The target is an ASCH domain-containing protein.

Target sequence: MVGRRTTNNNHCARRIRAMINILLSVRLPFSGLILDGKKPWELRKNAPRIPRGEHVTLWLYESGKDGKRAIIGKCRLVIIASLYPYPPKGTLELSMKQACVTEEELRNYLPCRIWKVEDPVKLPAAVPLSAIGLTRPPQSWQYLTDEQAAILERRIA

Starting binder sequence: NKELEKIKINLDGIKSEFKKIQDEEEFSPESVKRYKELNKKRKEAEKELKKVKGDPEEKAELDDMIDLLSLLMSAALQKKKEKQ

Co-folded model of the target and the binder:
């Protein structure tokens, strides 16, 4: 009997797990750094409210006149934390490394939120916003519907 | 709230010990073990915080401390491994 999906997979999947998809506008060089796995901390002034245990996909729109002006990949948003002004030296140095920013850039941006990302995946071809029914990118970020996310997920394969 | 204050003192102690490990010039297998022990204590503190009733604003502040410690510990451990 090939393909026995009989019991455990369905029982294990009974726990309802909210699927959250977010579209984030990111300019060069940070868009590339995220998708190359070199920038695991994205810095923003605000953040979505995400209950613990939720699966969160972060889709990247490469903004700016030098960017592709299209969705170029995804990653997993795993933790959000706050970084307050006047961090200890060790924290400052780690943040500069993980966010790929200079000390001046970081200090001028505090306080901020850290969006920890993992598991970057590049799309094989950039996807225009029109493919998910959008005419404009978010100024920073916005939620995507499950239908919009499904369209993007099919473009990865 | 005495229970919240206990958790805060515990988290401050974890933060202090983490800083001492960060300031050490040598990376060693013992350093990895100490990071793992601190991460376990942080997770235990998080579990305790969920059970304690108290001011939502104070609990949110402690949650923020826990989340930042989680990020910093993970980053510091990765940085130490890269220098090996």
């Amino acid at each position: 009997m090939v393909g026995r999906r009989t019991t455990n997979n369905n029982h294990c999947a009974r726990r309802i797990r909210a699927m959250i998809n977010i579209l984030l506008s990111v300019r060069l060089p940070f868009s590339g750094l995220i998708l190359d796995g070199k920038k695991p901390w994205e810095l923003r002034k605000n953040a979505p409210r995400i209950p613990r245990g939720e699966h969160v996909t972060l889709w990247l729109y490469e903004s700016g006149k030098d960017g592709k002006r299209a969705i170029i990949g995804k990653c997993r948003l795993v933790i959000i934390a706050s970084l307050y002004p006047y961090p200890p030296k060790g924290t400052l140095e780690l943040s500069m490394k993980q966010a790929c920013v200079t000390e001046e850039e970081l200090r001028n941006y505090l306080p901020c939120r850290i969006w920890k990302v993992e598991d970057p995946v590049k799309l094989p071809a950039a996807v225009p916003l029109s493919a998910i029914g959008l005419t404009r990118p978010p100024q920073s970020w916005q939620y995507l519907t499950d239908e919009q996310a499904a369209i993007l997920e099919r473009r990865i394969a | 709230n005495k229970e919240l204050e206990k958790i805060k003192i515990n988290l401050d102690g974890i933060k202090s010990e983490f800083k001492k490990i960060q300031d050490e010039e040598e990376f060693s297998p013992e350093s990895v073990k100490r990071y793992k022990e601190l991460n376990k204590k942080r997770k235990e503190a998080e579990k305790e915080l969920k059970k304690v009733k108290g001011d939502p604003e104070e609990k949110a502040e402690l949650d923020d401390m826990i989340d930042l410690l989680s990020l910093l510990m993970s980053a510091a451990l990765q940085k130490k491994k890269e220098k090996q």

All structures and binding effects described here are computed predictions, not experimental measurements.

## Design 1: Lys79 to Gln

Lys79, in the binder's third helix, rests against target Lys97. Predicted binding improves after its replacement with Gln, and this design becomes the running best. Gln79 lies against target Leu94 instead. Elsewhere, binder Asp64 gains hydrogen bonds to target Ser82 and binder Asp63 meets target Arg52, while binder Leu71 leaves target Ala81. Removing a positive charge beside a target lysine probably helps.

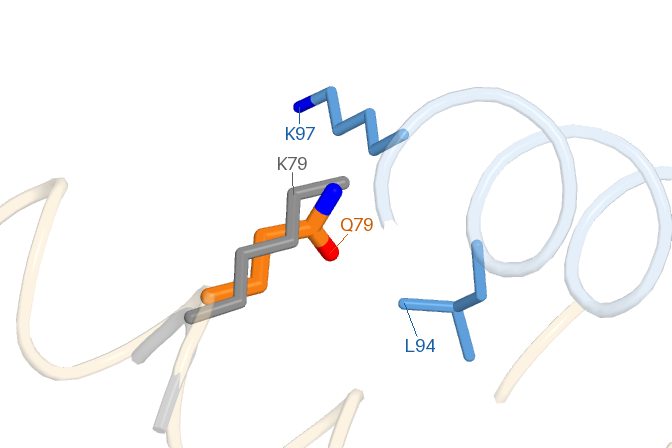
Lys79 to Gln, with the old side chain in gray, the new one in orange, and target Leu94 and Lys97 in blue. These views use one predicted model apiece and draw its polar contacts as dashes; the description keeps to bonds found in a majority of the models.

## Design 2: Leu72 to Trp

Binder Leu72, also in helix 3, contacts target Thr91. The Trp variant is predicted to be severely impaired in binding and is dropped. It has no reliable placement on the target, possibly because the large indole ring does not fit where leucine sits.

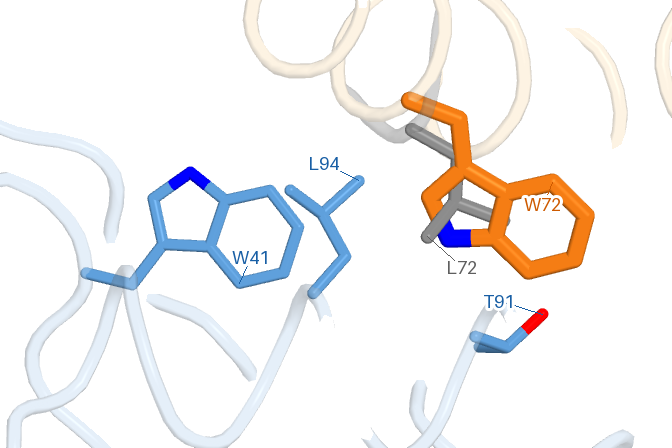
Leu72 to Trp, with target Trp41, Thr91 and Leu94.

## Design 3: Asp64 to Ala and Leu68 to Val

In binder helix 3, Asp64 hydrogen-bonds to target Ser82, and Leu68 grazes target Ala81, Ser82, Leu83 and Ile114. With both replacements, the complex is predicted to be about as strong as before, and the running best stands. The binder sits differently, with Ala64 against target Gly90 and Val68 against target Trp41 and Leu94. These nonpolar contacts may offset the lost hydrogen bonds.

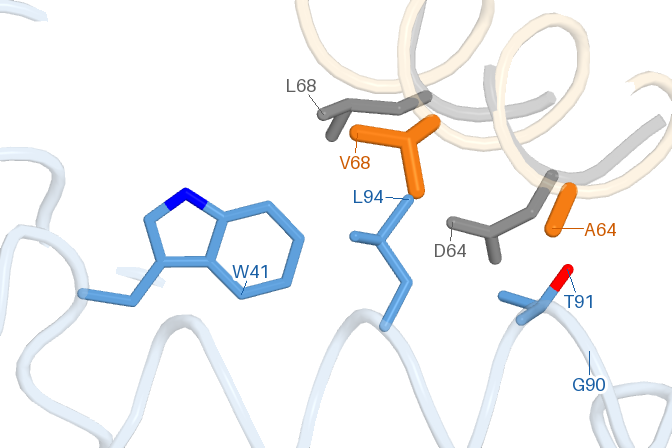
Asp64 to Ala and Leu68 to Val, with the old binder laid onto the new pose, near target Trp41, Gly90, Thr91 and Leu94.

## Design 4: Asp63 to Tyr

Asp63, in binder helix 3, forms a salt bridge with Arg52 in a target loop. Modelled binding improves after replacement with Tyr, which is carried forward. Tyr63 keeps the contact with Arg52 without the salt bridge. An aromatic ring can lie favorably against arginine's flat, charged group, which may outweigh the lost ion pair.

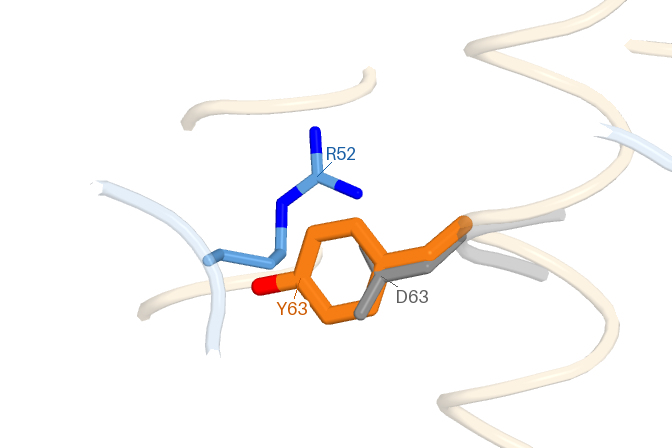
Asp63 to Tyr, with target Arg52.

## Design 5: Leu68 to Tyr

Binder Leu68 only skims target Ala81, Ser82, Leu83 and Ile114. In computed binding, the Tyr variant is essentially unchanged, and it is not kept. Tyr68 makes similarly faint contact, with target Thr91 in place of Ile114, and binder Lys19 reaches target Pro88. The ring seems to be accommodated without adding close packing.

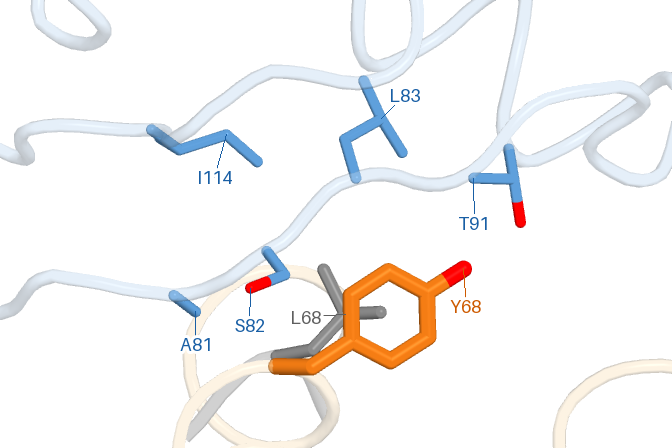
Leu68 to Tyr, with target Ala81, Ser82, Leu83, Thr91 and Ile114.

## Design 6: Asp67 to Met and Leu71 to Lys

In helix 3, binder Asp67 forms a salt bridge with target Arg52 and touches Ile79, while binder Leu71 lies against target Trp41, Ile79, Ile114 and Lys116. Owing to the two replacements, the modelled complex weakens sharply, and neither is kept. No dependable binding arrangement emerges. Losing the salt bridge and placing a charge on a largely hydrophobic patch could each be responsible.

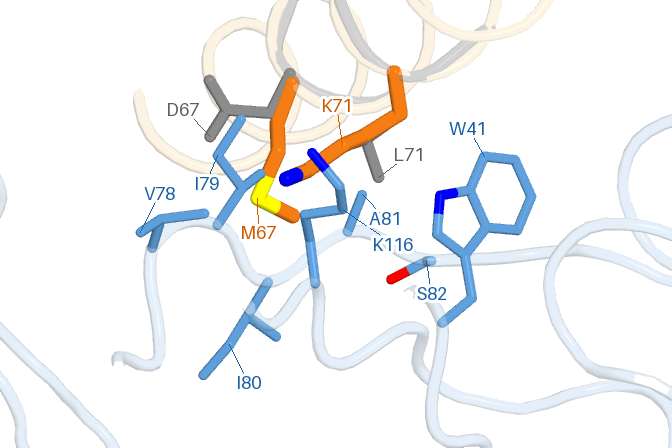
Asp67 to Met and Leu71 to Lys, laid onto the earlier pose, with target residues including Trp41, Ile79 and Lys116.

## Design 7: Tyr63 to Leu

Binder Tyr63 rests against target Arg52. Predicted binding deteriorates after replacement with Leu, so Tyr stays. Leu63 still contacts Arg52, which suggests that aliphatic bulk suits the arginine less well than an aromatic ring does.

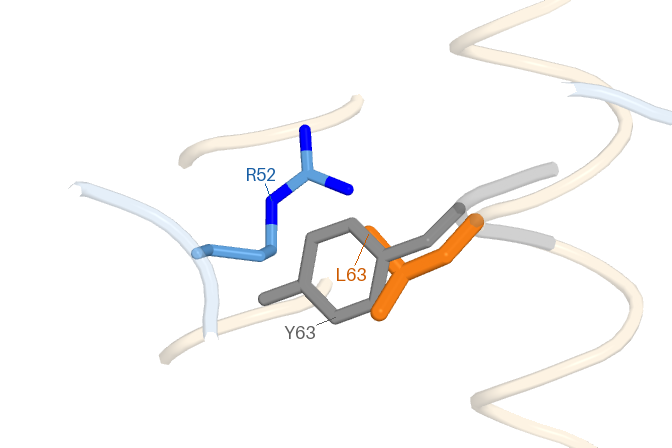
Tyr63 to Leu, with target Arg52.

## Design 8: Leu69 to Tyr and Leu71 to Ala

In binder helix 3, Leu69 has no persistent partner on the target, whereas Leu71 meets the target's strand residues Trp41, Ile79, Ile114 and Lys116. The double variant is predicted to bind better and becomes the running best. Tyr69 also lacks a lasting contact, and Ala71 retains only Trp41. Binder Leu72 now reaches target Trp41 too, and Phe18 and Lys19 of binder helix 1 meet target Leu94 and Pro88, respectively. A smaller residue at 71 may let the binder settle closer, but neither replacement is tested alone, so the gain belongs to the pair.

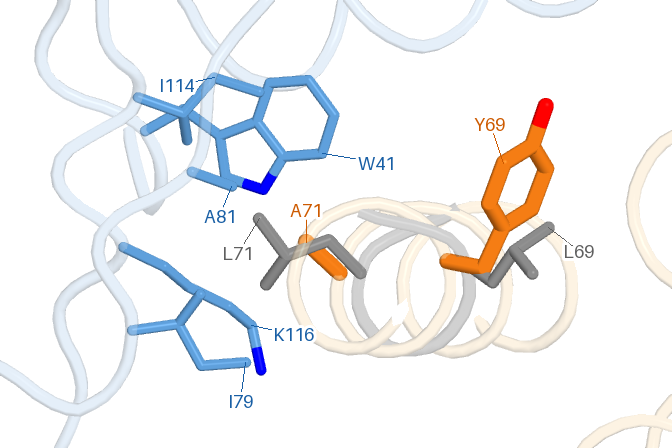
Leu69 to Tyr and Leu71 to Ala, with target Trp41, Ile79, Ala81, Ile114 and Lys116.

## Design 9: Tyr63 to Ile

In the new running best, binder Tyr63 still lies against target Arg52. With Ile in its place, the complex is predicted to weaken, and the replacement is discarded. Ile63 keeps the contact but, like leucine, presumably offers the charged group little attraction.

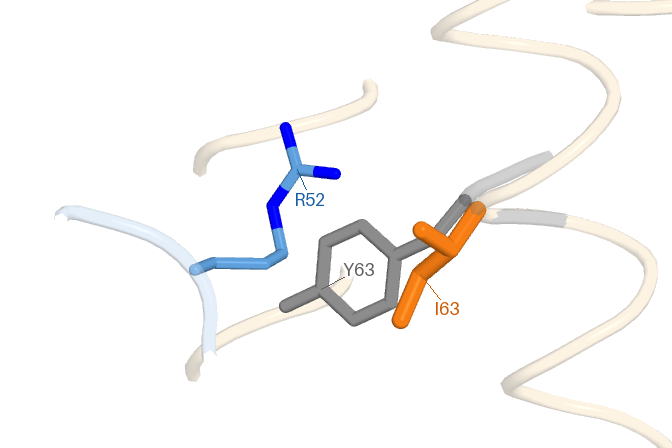
Tyr63 to Ile, with target Arg52.

## Design 10: Ala71 to Ser

Binder Ala71 sits against target Trp41. Computed binding deteriorates greatly after replacement with Ser, so Ala stays. The variant cannot be placed on the target with confidence. Serine is only slightly larger, so the likely cost is burying a hydroxyl group against a nonpolar surface, perhaps along with a less stable helix.

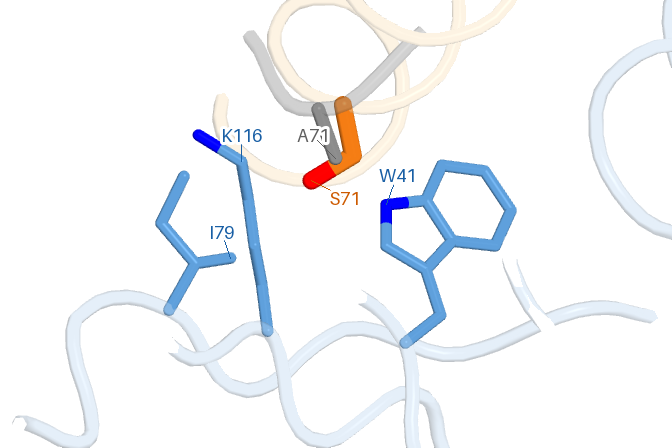
Ala71 to Ser, laid onto the earlier pose, with target Trp41, Ile79 and Lys116.

## Design 11: Tyr63 to Glu

This replacement exchanges the binder's ring beside target Arg52 for an acidic side chain. The Glu variant is about unchanged in predicted binding, and the running best keeps Tyr. Glu63 contacts Arg52, although no salt bridge appears. Opposite charge and a longer reach than aspartate's may together make up for the missing ring.

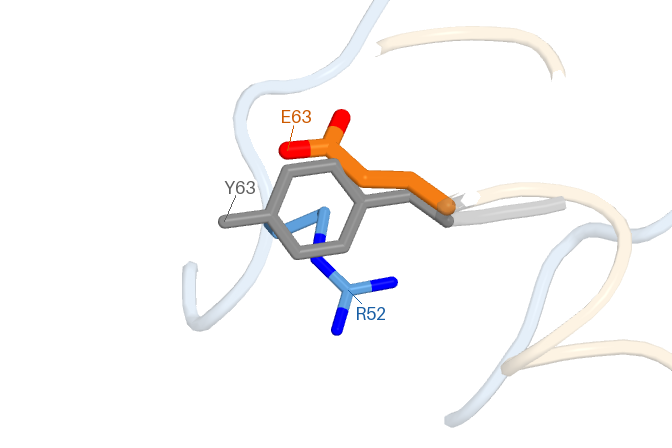
Tyr63 to Glu, with target Arg52.

## Design 12: Ala75 to Ile

Ala75, in binder helix 3, nestles against Leu94 and Gln98 of a target helix. Owing to its replacement with Ile, the modelled complex weakens greatly, and Ala is retained. No trustworthy bound position is found. The helices probably approach too closely here for a bulky, branched side chain.

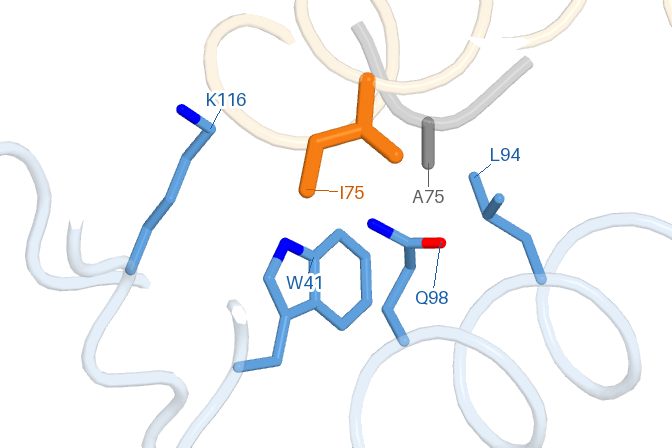
Ala75 to Ile, with target Trp41, Leu94, Gln98 and Lys116.

## Design 13: Ala76 to Ile

The neighboring binder residue, Ala76, just brushes target Leu94. Predicted binding deteriorates sharply after replacement with Ile, which is not kept. Ile76 contacts Leu94 more fully, but the binder shifts, and its Phe18, Lys19 and Gln22 lose target Leu94, Pro88 and Gly90, respectively. The added bulk appears to push helix 1 away from the target.

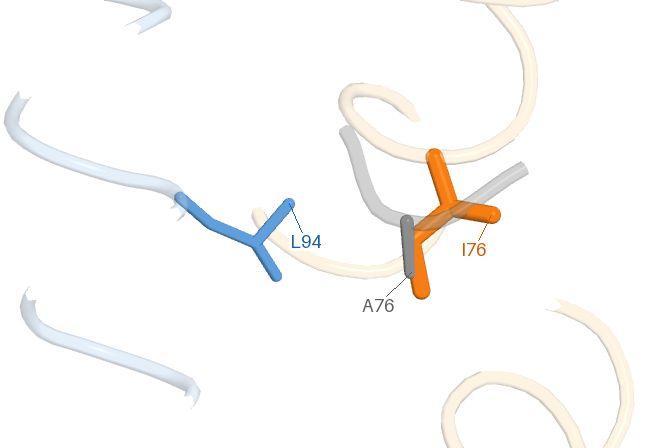
Ala76 to Ile, with target Leu94.

## Design 14: Phe18 to His

Phe18, in binder helix 1, leans on target Leu94. The His variant is impaired in modelled binding and is set aside. His18 hardly reaches Leu94, and binder Lys19 and Gln22 lose target Pro88 and Gly90. A smaller, more polar ring is probably a poorer anchor on leucine.

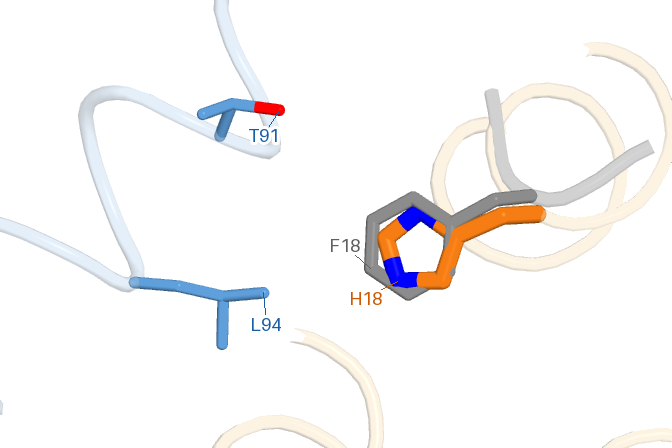
Phe18 to His, with target Thr91 and Leu94.

## Design 15: Leu68 to Ile

Binder Leu68 lightly touches target Ala81, Ser82, Leu83 and Ile114. With Ile there, the complex is predicted to weaken greatly, so Leu stays. Ile68 presses against target Ala81, while binder Asp64 loses its packing against target Ser82 and binder Lys19 leaves target Pro88. Branching near the backbone might disturb the fit, but similarly branched Val is tolerated alongside Ala64 in a different pose. The contacts do not fully explain so large a loss.

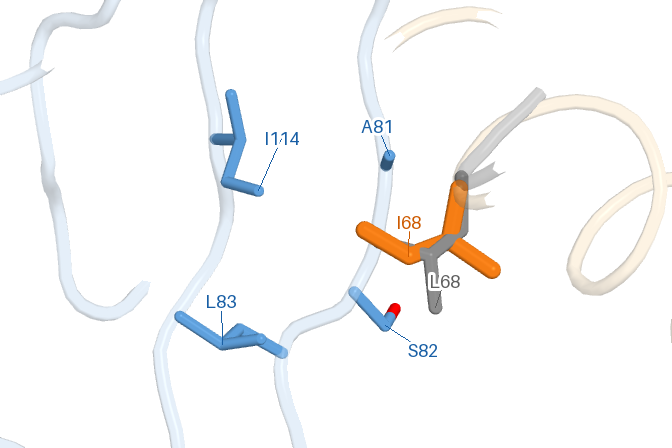
Leu68 to Ile, with target Ala81, Ser82, Leu83 and Ile114.

## Design 16: Tyr63 to Lys and Ser70 to Ile

In binder helix 3, Tyr63 contacts target Arg52 and Ser70 grazes target Ile79. Computed binding deteriorates severely after the two replacements, and the running best stands. Lys63 finds no stable partner, while Ile70 meets Ile79 and binder Gln79 reaches target Lys97. Binder Asp64 loses its packing against target Ser82 and its hydrogen bond to that residue's backbone, and binder Lys19 leaves target Pro88. Repulsion between Lys63 and Arg52 is plausible, but its effect cannot be separated from that of Ile70.

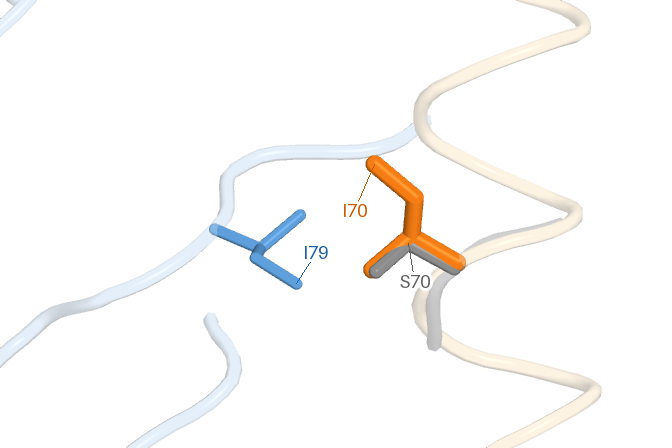
Ser70 to Ile, with target Ile79.

## Design 17: Asp64 to Asn and Ala75 to Lys

Binder Asp64 touches target Ala81 and hydrogen-bonds to the backbone and side chain of target Ser82, while binder Ala75 faces target Leu94 and Gln98. The double variant is predicted to be heavily impaired in binding and is dropped. Its position on the target is uncertain. Crowding by Lys75 would agree with the result for Ile75, although losing the charge at 64 may also contribute.

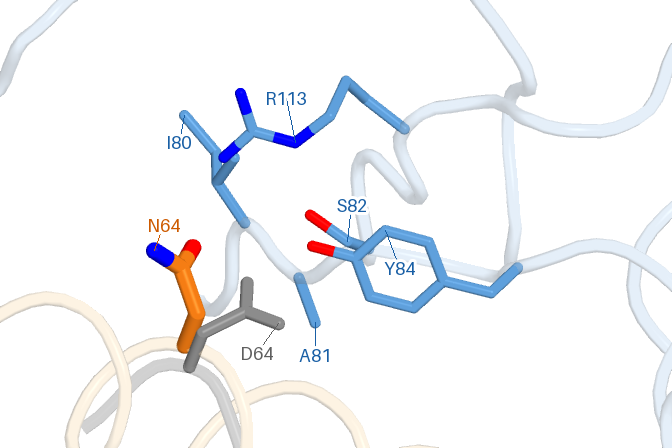
Asp64 to Asn, laid onto the earlier pose, with target Ile80, Ala81, Ser82, Tyr84 and Arg113.

## Final design

The best overall is design 8, which carries Lys79 to Gln, Asp63 to Tyr, Leu69 to Tyr and Leu71 to Ala. It is predicted to bind far better than the starting binder, and its interface is modelled with confidence.

Final binder sequence: NKELEKIKINLDGIKSEFKKIQDEEEFSPESVKRYKELNKKRKEAEKELKKVKGDPEEKAELYDMIDLYSALMSAALQQKKEKQ

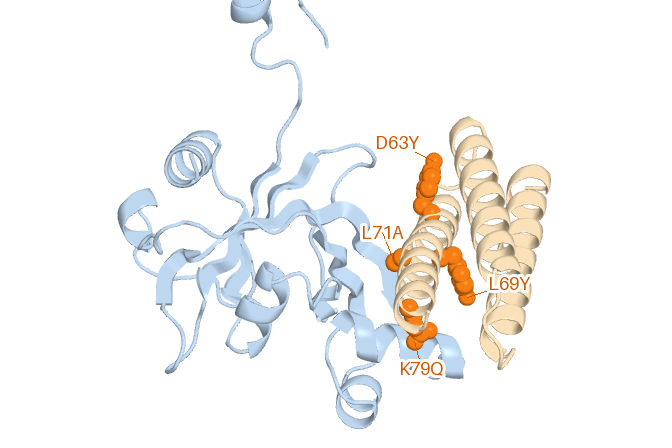
The whole final complex, with the target in pale blue, the binder in pale orange, and side chains that differ from the start as orange spheres.

## What the target wants from a binder

The predictions favor a close, largely nonpolar fit of binder helix 3 against target Trp41, Thr91, Leu94 and Gln98, with Ala at 71, 75 and 76, Leu at 72, and neutral Gln rather than Lys at 79. From binder helix 1, hydrophobic Phe18 also covers target Leu94, while Lys19 and Gln22 meet target Pro88 and Gly90.

Around target Arg52, the predictions favor Tyr or Glu at binder position 63, and the best design keeps salt bridges to that arginine from Glu46 and Asp67. It also keeps Asp64 hydrogen-bonded to target Ser82 and Glu82 paired with target Lys97, although none of these four acidic residues is tested alone.

The predictions disfavor added bulk at binder positions 72, 75 and 76, polar Ser at 71, His at 18, aliphatic residues at 63, and Ile at 68. Lys at 63, 71 or 75 is also suspect, though that evidence comes only from paired replacements.